The target is Cox17, the cytochrome c oxidase copper chaperone, from the fungal group leotiomyceta, and its sequence, which may be one domain of the protein, is: MSWLFGSSSDKAAPAPAEPQTKPAQTDKPKPCCVCKDEKTARDDCMLFSKSDDPAKECQSMIDQYKTCMAGFGFKV

The binder is an antibody Fv, whose VH and VL chains start out as: VH: QITLKESGPTLVKPTQTLTLTCTVSGFSLTSYWLHWIRQPPGKALEWLGVISLLGDADYNAAFMSRLTITKDNSKNQVVLTMNNMDPVDTATYYCARKGGSGGELLYWGQGTLVTVSS VL: DIQMTQSPSSLSASVGDRVTITCKASQDIYNYLAWYQQKPGKAPKLLIYDATSLQTGVPDRFSGSGYGTDFTFTISSLQPEDIATYFCQQFYRIRMTFGQGTKLEIK

Backbone model:
Amino acid sequence: MSWLFGSSSDKAAPAPAEPQTKPAQTDKPKPCCVCKDEKTARDDCMLFSKSDDPAKECQSMIDQYKTCMAGFGFKV
Amino acid sequence: QITLKESGPTLVKPTQTLTLTCTVSGFSLTSYWLHWIRQPPGKALEWLGVISLLGDADYNAAFMSRLTITKDNSKNQVVLTMNNMDPVDTATYYCARKGGSGGELLYWGQGTLVTVSS
Amino acid sequence: DIQMTQSPSSLSASVGDRVTITCKASQDIYNYLAWYQQKPGKAPKLLIYDATSLQTGVPDRFSGSGYGTDFTFTISSLQPEDIATYFCQQFYRIRMTFGQGTKLEIK
Repeated sequence: MSWLFGSSSDKAAPAPAEPQTKPAQTDKPKPCCVCKDEKTARDDCMLFSKSDDPAKECQSMIDQYKTCMAGFGFKV
Repeated sequence: QITLKESGPTLVKPTQTLTLTCTVSGFSLTSYWLHWIRQPPGKALEWLGVISLLGDADYNAAFMSRLTITKDNSKNQVVLTMNNMDPVDTATYYCARKGGSGGELLYWGQGTLVTVSS
Repeated sequence: DIQMTQSPSSLSASVGDRVTITCKASQDIYNYLAWYQQKPGKAPKLLIYDATSLQTGVPDRFSGSGYGTDFTFTISSLQPEDIATYFCQQFYRIRMTFGQGTKLEIK
């Protein structure tokens, strides 16, 4: 019954080393080339917003992009 | 009241670098994107690029090798820099912002004519 | 790039006439189309957004229709102050593209 998911987080999907990964000096991804899905989501939300305050409406997408970029060491 | 105004040189010699400033009021550059568009005399409008609320920019591929858009949120300024100007770059340059509840580009600056000639 | 093809390139009509301008997109842009009026030496003025929606403060003699690739802009009863160039613009992509414009003159 409870084999499943969610808390199969005891499955401890390898707590991801990505946040702890040291950047490779010569092959570091460029800002143009990471977080593309998150950038597209932000861009589409902002482009199609009908709000008097698009940034407020799109805040979750903006934060998602910022968080993704921070994971690669880029400040946006 | 939302306003945008382009400022900078109106005459530039071939090969020189153009720097234009868009000064905004009535809204924050941390909340809206700002577009640059130009119009050669008697011709269609051309989209040059945009700077996001976060400060990252996207450019028209035809110009990206010589175009940079930056901003200073505290000064309410967006800066267009275009290197290696040529007489074909003679145009009126506009900055523009989308509307909150409407179409894509509701608010436009008055535009500034930049002439590129010897 | 999404090409926007507009017709006619120029048009002459009388006060009170119905004026129609068309715009065709090279691919499906759904309803992400705007119409602008531009008078000589002035910035464009937004008239219609989302293909059919009238911008606040724009007289209701202006209208838009269409979806997908084929769009129409109409002035139901032409007025003297409507002398201008009119053009469409797609905003389905961040890289915006514009129609070449229709120069409208009044007889």

Residues are numbered sequentially along each chain shown, not by an antibody numbering scheme. Binder residues carry the label VH or VL, and unlabelled residues belong to the target. Every structure and every effect on binding described here is a computed prediction, not a measurement.

The site is mostly helical. One stretch of the target presents the charged residues K39, R42 and D43, followed by the nonpolar M46, L47 and F48. A polar loop running through S49 to D52 leads on to a further helical surface that includes P54, A55, I62, Y65 and K66, with the terminal V76 nearby.

In the starting design, CDR-H2 forms salt bridges from VH D56 to R42 and from VH D58 to K39. It also lays VH L53 against A55 and I62, and VH L54 against I62, Y65, K66 and V76. In CDR-H1, VH W33 covers D43 and M46, while VH Y32 rests on P54 and hydrogen-bonds to the backbone of D52. CDR-H3 reaches the backbone of the polar loop, and VL meets D43, F48 and K50.

The first mutant, VH G103S in CDR-H3, leaves the modelled interaction about as strong as in the starting design. The glycine has no lasting contact with the target, and the serine finds none either. A small polar side chain appears to fit here without having anything to do, so the starting design remains the best design so far.

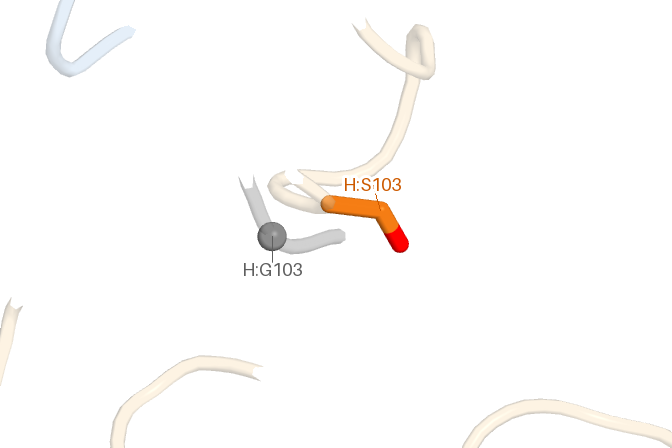
Close-up of VH G103S, with the old side chain in gray and the new one in orange; target residues, blue in close-ups, are too distant to be drawn here. These views use one predicted model apiece and draw its polar contacts as dashes; the text counts only contacts that most of the models share.

VH D56Y, in CDR-H2, is predicted to be severely damaging. The aspartate pairs its carboxylate with the positive guanidinium group of R42, whereas tyrosine is neutral and much larger. The mutant cannot be placed on the target with any certainty, so its new contacts are unknown. Loss of the salt bridge is a likely cause, although the bulk of the ring may also matter. The aspartate stays.

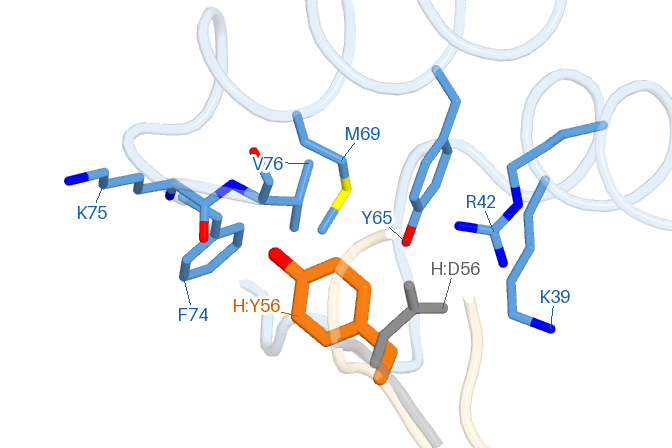
VH D56Y, with the mutant laid onto the earlier design's pose, beside target residues K39, R42, Y65, M69, F74, K75 and V76.

With VH S31E, in CDR-H1, the score hardly moves. The serine only grazes M46 and A55. The longer glutamate lies against A55, but it also brings a negative charge close to that of D53. The added contact and the repulsion may offset each other, and the change is not carried forward.

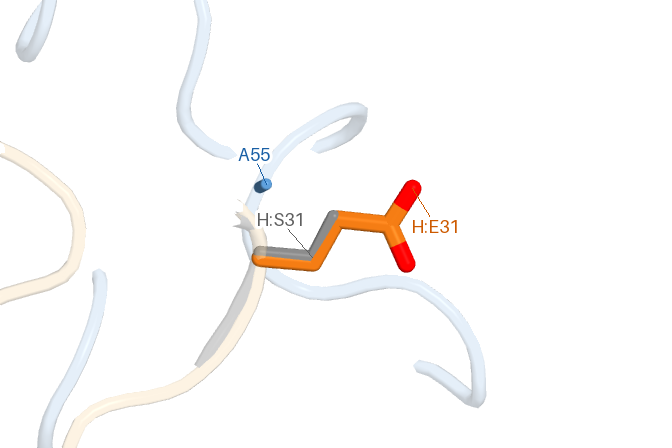
VH S31E, shown with target residue A55.

The CDR-L2 change VL D50S is predicted to be tolerated, with no clear gain or loss. The aspartate forms a salt bridge with K50, and the serine keeps no regular contact with the target. This ion pair therefore seems to contribute little. That is common at protein surfaces, where the attraction between two charges may only just repay the cost of taking water away from them. The best design so far keeps VL D50.

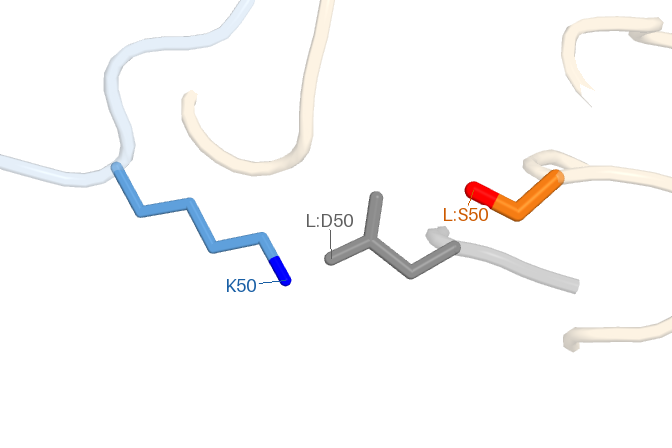
VL D50S, shown with target residue K50.

When VL I94L is made in CDR-L3, the modelled interaction gets stronger. The isoleucine sits against D43, while the leucine makes only glancing contact with D43 and L47, so the contacts do not explain the gain. The two side chains are isomers, but isoleucine branches next to the backbone and leucine one carbon farther out, which could alter how the loop settles. This mutant becomes the best design so far.

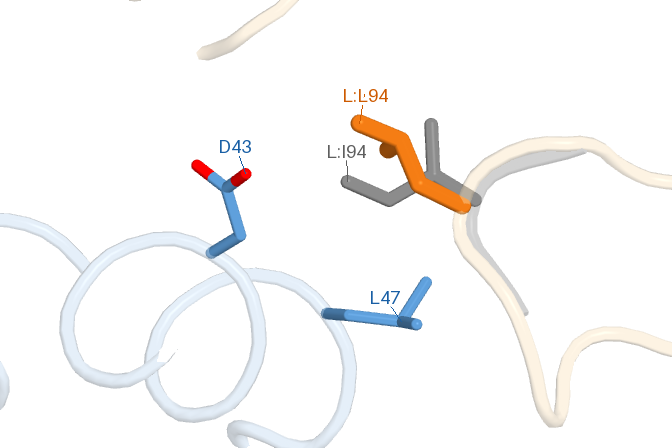
VL I94L, with target residues D43 and L47.

On that background, VH S52G in CDR-H2 is predicted to destabilize the complex greatly. The serine makes a hydrogen bond to R42, and glycine, having no side chain, holds no contact with the target. The neighbouring VH L53 also changes partners, leaving I62 and meeting M46. The penalty probably reflects the lost hydrogen bond, perhaps together with a loop loosened by glycine. Like VH D56Y, this change takes a polar partner away from R42, and it is discarded.

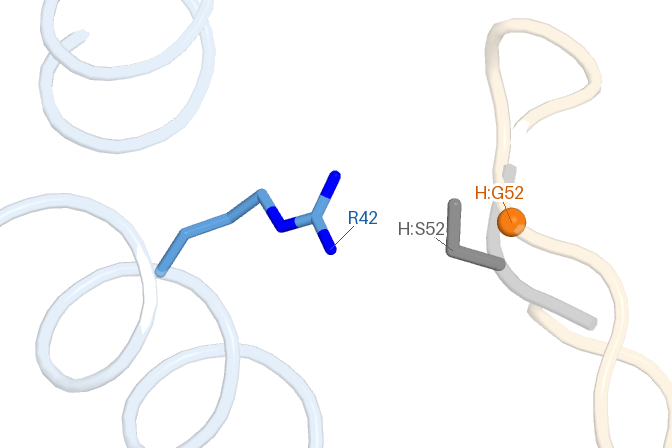
VH S52G, shown with target residue R42.

VL F91A, in CDR-L3, is superior by the score to the best design so far. Both the phenylalanine and the alanine merely brush L47 and F48, so no new contact accounts for the result. One possibility is that a large ring doing little at the interface restricts the loops around it, and that trimming it to a methyl group gives them room. The change is carried forward alongside VL I94L.

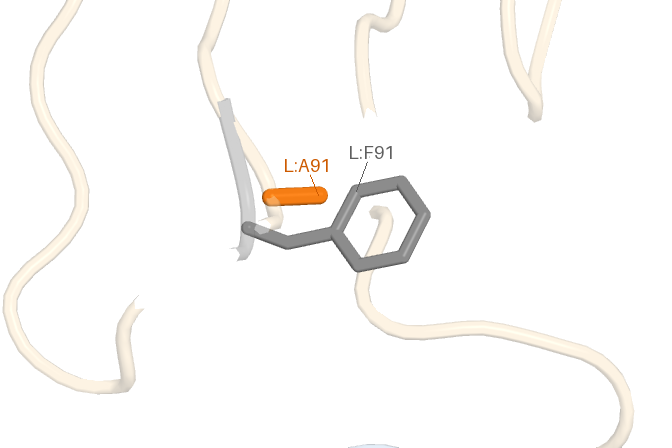
VL F91A, with no target residue near enough to be drawn.

The mutant VH S101N, in CDR-H3, comes out level with the best design so far. The serine lightly touches S49 and K50. With asparagine, a hydrogen bond involving the backbone links this position to K50, and VH G103 gains a main-chain hydrogen bond with L47. These bonds bring no evident predicted benefit, perhaps because they replace equally good bonds to water. The serine is retained.

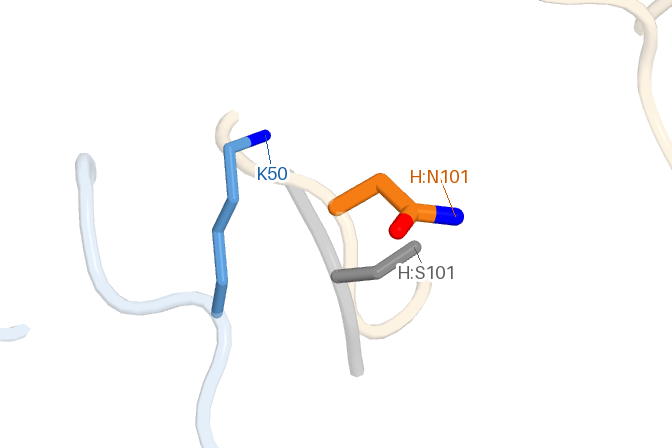
VH S101N and target residue K50, with the old binder laid onto the new pose.

With VH G103D, in the same loop, the modelled interaction gets weaker. In the best design so far the glycine just reaches L47, and the aspartate skims L47, F48 and K50 without forming a salt bridge to the lysine. Since serine was tolerated here in the starting design, a side chain as such is unlikely to be the problem. More plausibly, an unpaired carboxylate is costly beside the nonpolar L47 and F48. The change is dropped.

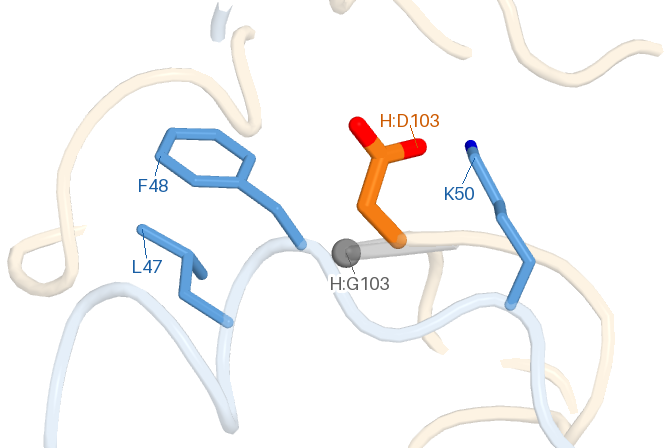
VH G103D, with target residues L47, F48 and K50.

VH W33Y, in CDR-H1, is predicted to be advantageous. The tryptophan lies across R42, D43 and M46 without hydrogen-bonding to them. Tyrosine keeps the packing against D43 and M46 and adds hydrogen bonds to R42 and D43. Elsewhere, VH K98 comes to rest on L47, and VL L94 settles against D43.

Tyrosine seems well matched to this boundary between charged and nonpolar surface. Its ring can cover the methionine, while its hydroxyl can accept a hydrogen bond from arginine and donate one to aspartate. The change joins VL I94L and VL F91A in the best design so far.

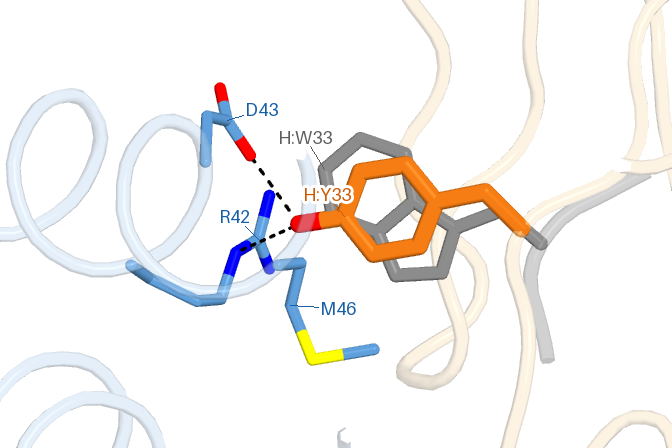
VH W33Y, with target residues R42, D43 and M46.

Back in CDR-H3, VH G103A is predicted neither to stabilize nor to destabilize the complex appreciably. In the current background the glycine makes a main-chain hydrogen bond with L47, and the alanine instead makes nonpolar contact with that leucine. The trade appears to be even, and glycine stays. Taken with the serine and aspartate mutants, this suggests a position that accepts small neutral residues more readily than a larger, acidic one.

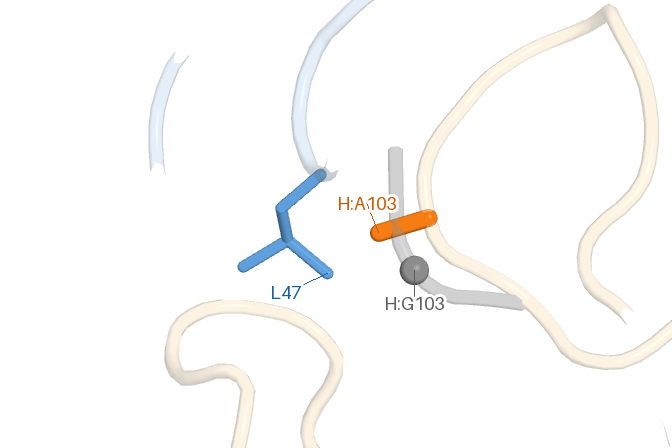
VH G103A, shown with target residue L47.

The score does not separate VL L94V, in CDR-L3, from the best design so far. The leucine now rests on D43, whereas valine contacts both D43 and L47, and VH L53 picks up a contact with M46. Valine branches next to the backbone just as isoleucine does, so branching alone cannot explain the earlier advantage of leucine. Nor does the extent of contact follow the ranking of these three residues. Leucine is kept.

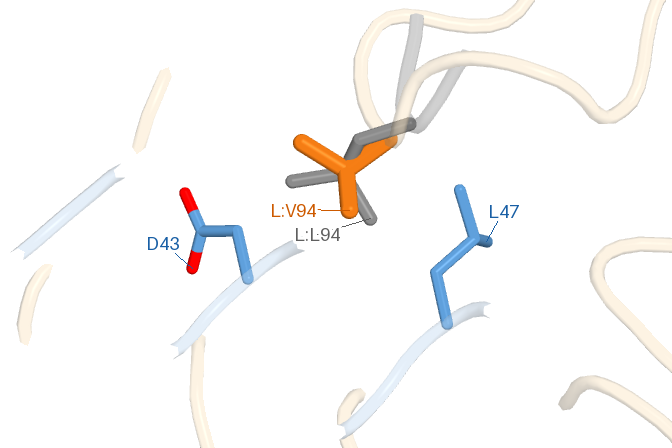
VL L94V, with target residues D43 and L47.

VH K98H, in CDR-H3, is predicted to be essentially neutral. The lysine lies along L47 and hydrogen-bonds to the backbone of S49, while the histidine keeps only a slight touch on L47. At the same time, VH G102 forms a main-chain hydrogen bond with L47 and VH L53 meets M46. These adjustments may make up for what is lost, but they offer no net advantage, and the lysine remains.

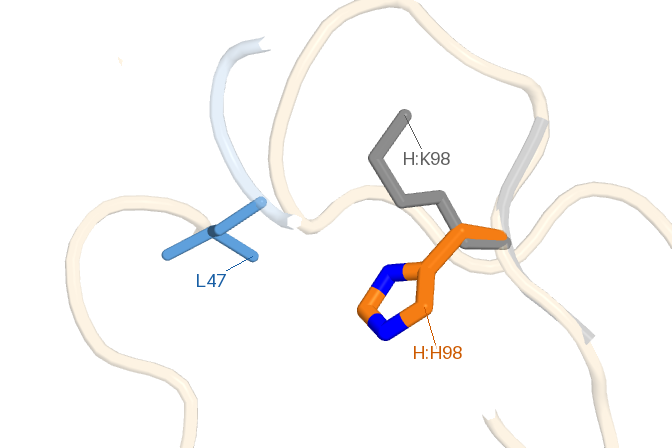
VH K98H and target residue L47, with the old binder superimposed on the new pose.

After the CDR-L1 change VL Y32R, the modelled interaction is much as before. Tyrosine and arginine both lie against F48. Arginine has an aliphatic stem and a flat guanidinium group, either of which can sit on an aromatic ring, and this may be why it can stand in for so different a residue. The best design so far keeps the tyrosine.

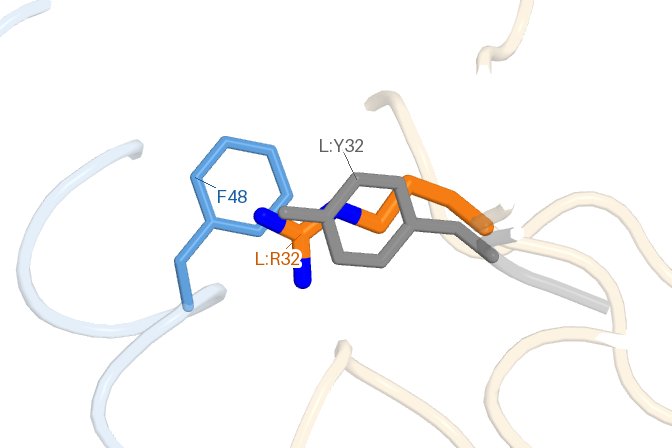
VL Y32R, shown with target residue F48.

The charge reversal VL R93E, in CDR-L3, is predicted to be tolerated without benefit. Both side chains make only marginal contact with L47, and neither pairs with a charge on the target. The sign of the charge seems to matter little at this peripheral position, and the change is not adopted.

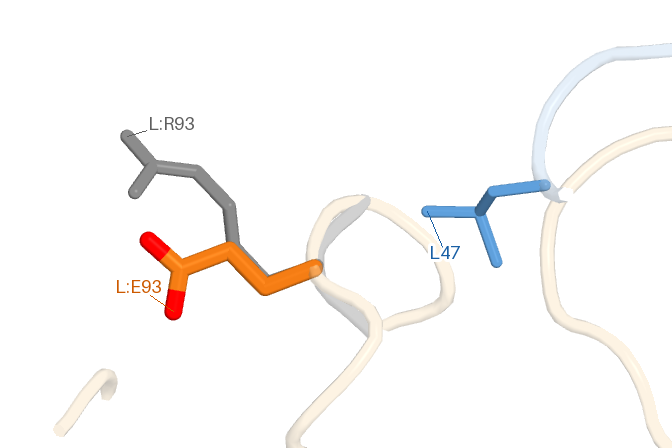
VL R93E, shown with target residue L47.

The best design overall combines VH W33Y, VL F91A and VL I94L. It is far superior to the starting design by the score, and its interface is modelled with confidence. Its sequence is: VH: QITLKESGPTLVKPTQTLTLTCTVSGFSLTSYYLHWIRQPPGKALEWLGVISLLGDADYNAAFMSRLTITKDNSKNQVVLTMNNMDPVDTATYYCARKGGSGGELLYWGQGTLVTVSS VL: DIQMTQSPSSLSASVGDRVTITCKASQDIYNYLAWYQQKPGKAPKLLIYDATSLQTGVPDRFSGSGYGTDFTFTISSLQPEDIATYFCQQAYRLRMTFGQGTKLEIK

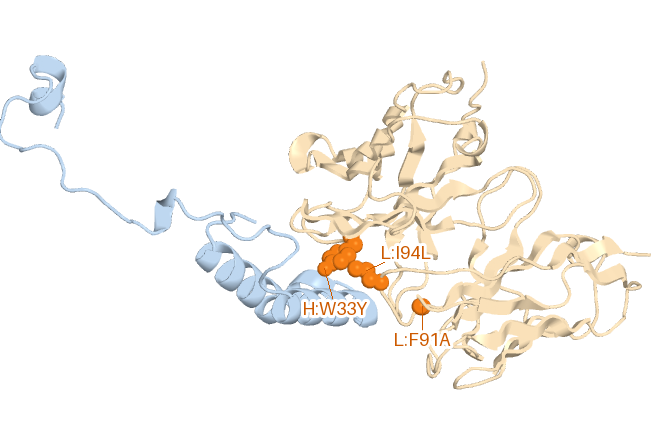
The whole final complex, with the target in pale blue, the binder in pale orange and the side chains that differ from the start (VH W33Y, VL F91A and VL I94L) as orange spheres.

Against this target, the predictions favor above all a set of polar partners for R42: a carboxylate at VH 56, a small hydroxyl side chain at VH 52, and a tyrosine at VH 33 that also bonds to D43 and covers M46. Around that centre, VH L53 and VH L54 provide nonpolar contact with the surface around I62, VH Y32 meets D52 and P54, and VH D58 pairs with K39. These surrounding positions are not varied, so their importance is inferred from the modelled structure alone.

On the side facing L47 and F48, the predictions favor alanine over phenylalanine at VL 91, and leucine over isoleucine at VL 94, where valine does about as well as leucine. VH 103 is best kept small and neutral. F48 is covered by VL Y92 and by either tyrosine or arginine at VL 32. There is latitude at VH 31, VH 98, VH 101, VL 50 and VL 93, at least for the substitutions tried, even where a hydrogen bond or salt bridge comes or goes. What the predictions argue against is placing an aspartate at VH 103 beside L47 and F48 and, most strongly, depriving R42 of its serine or aspartate partner in CDR-H2.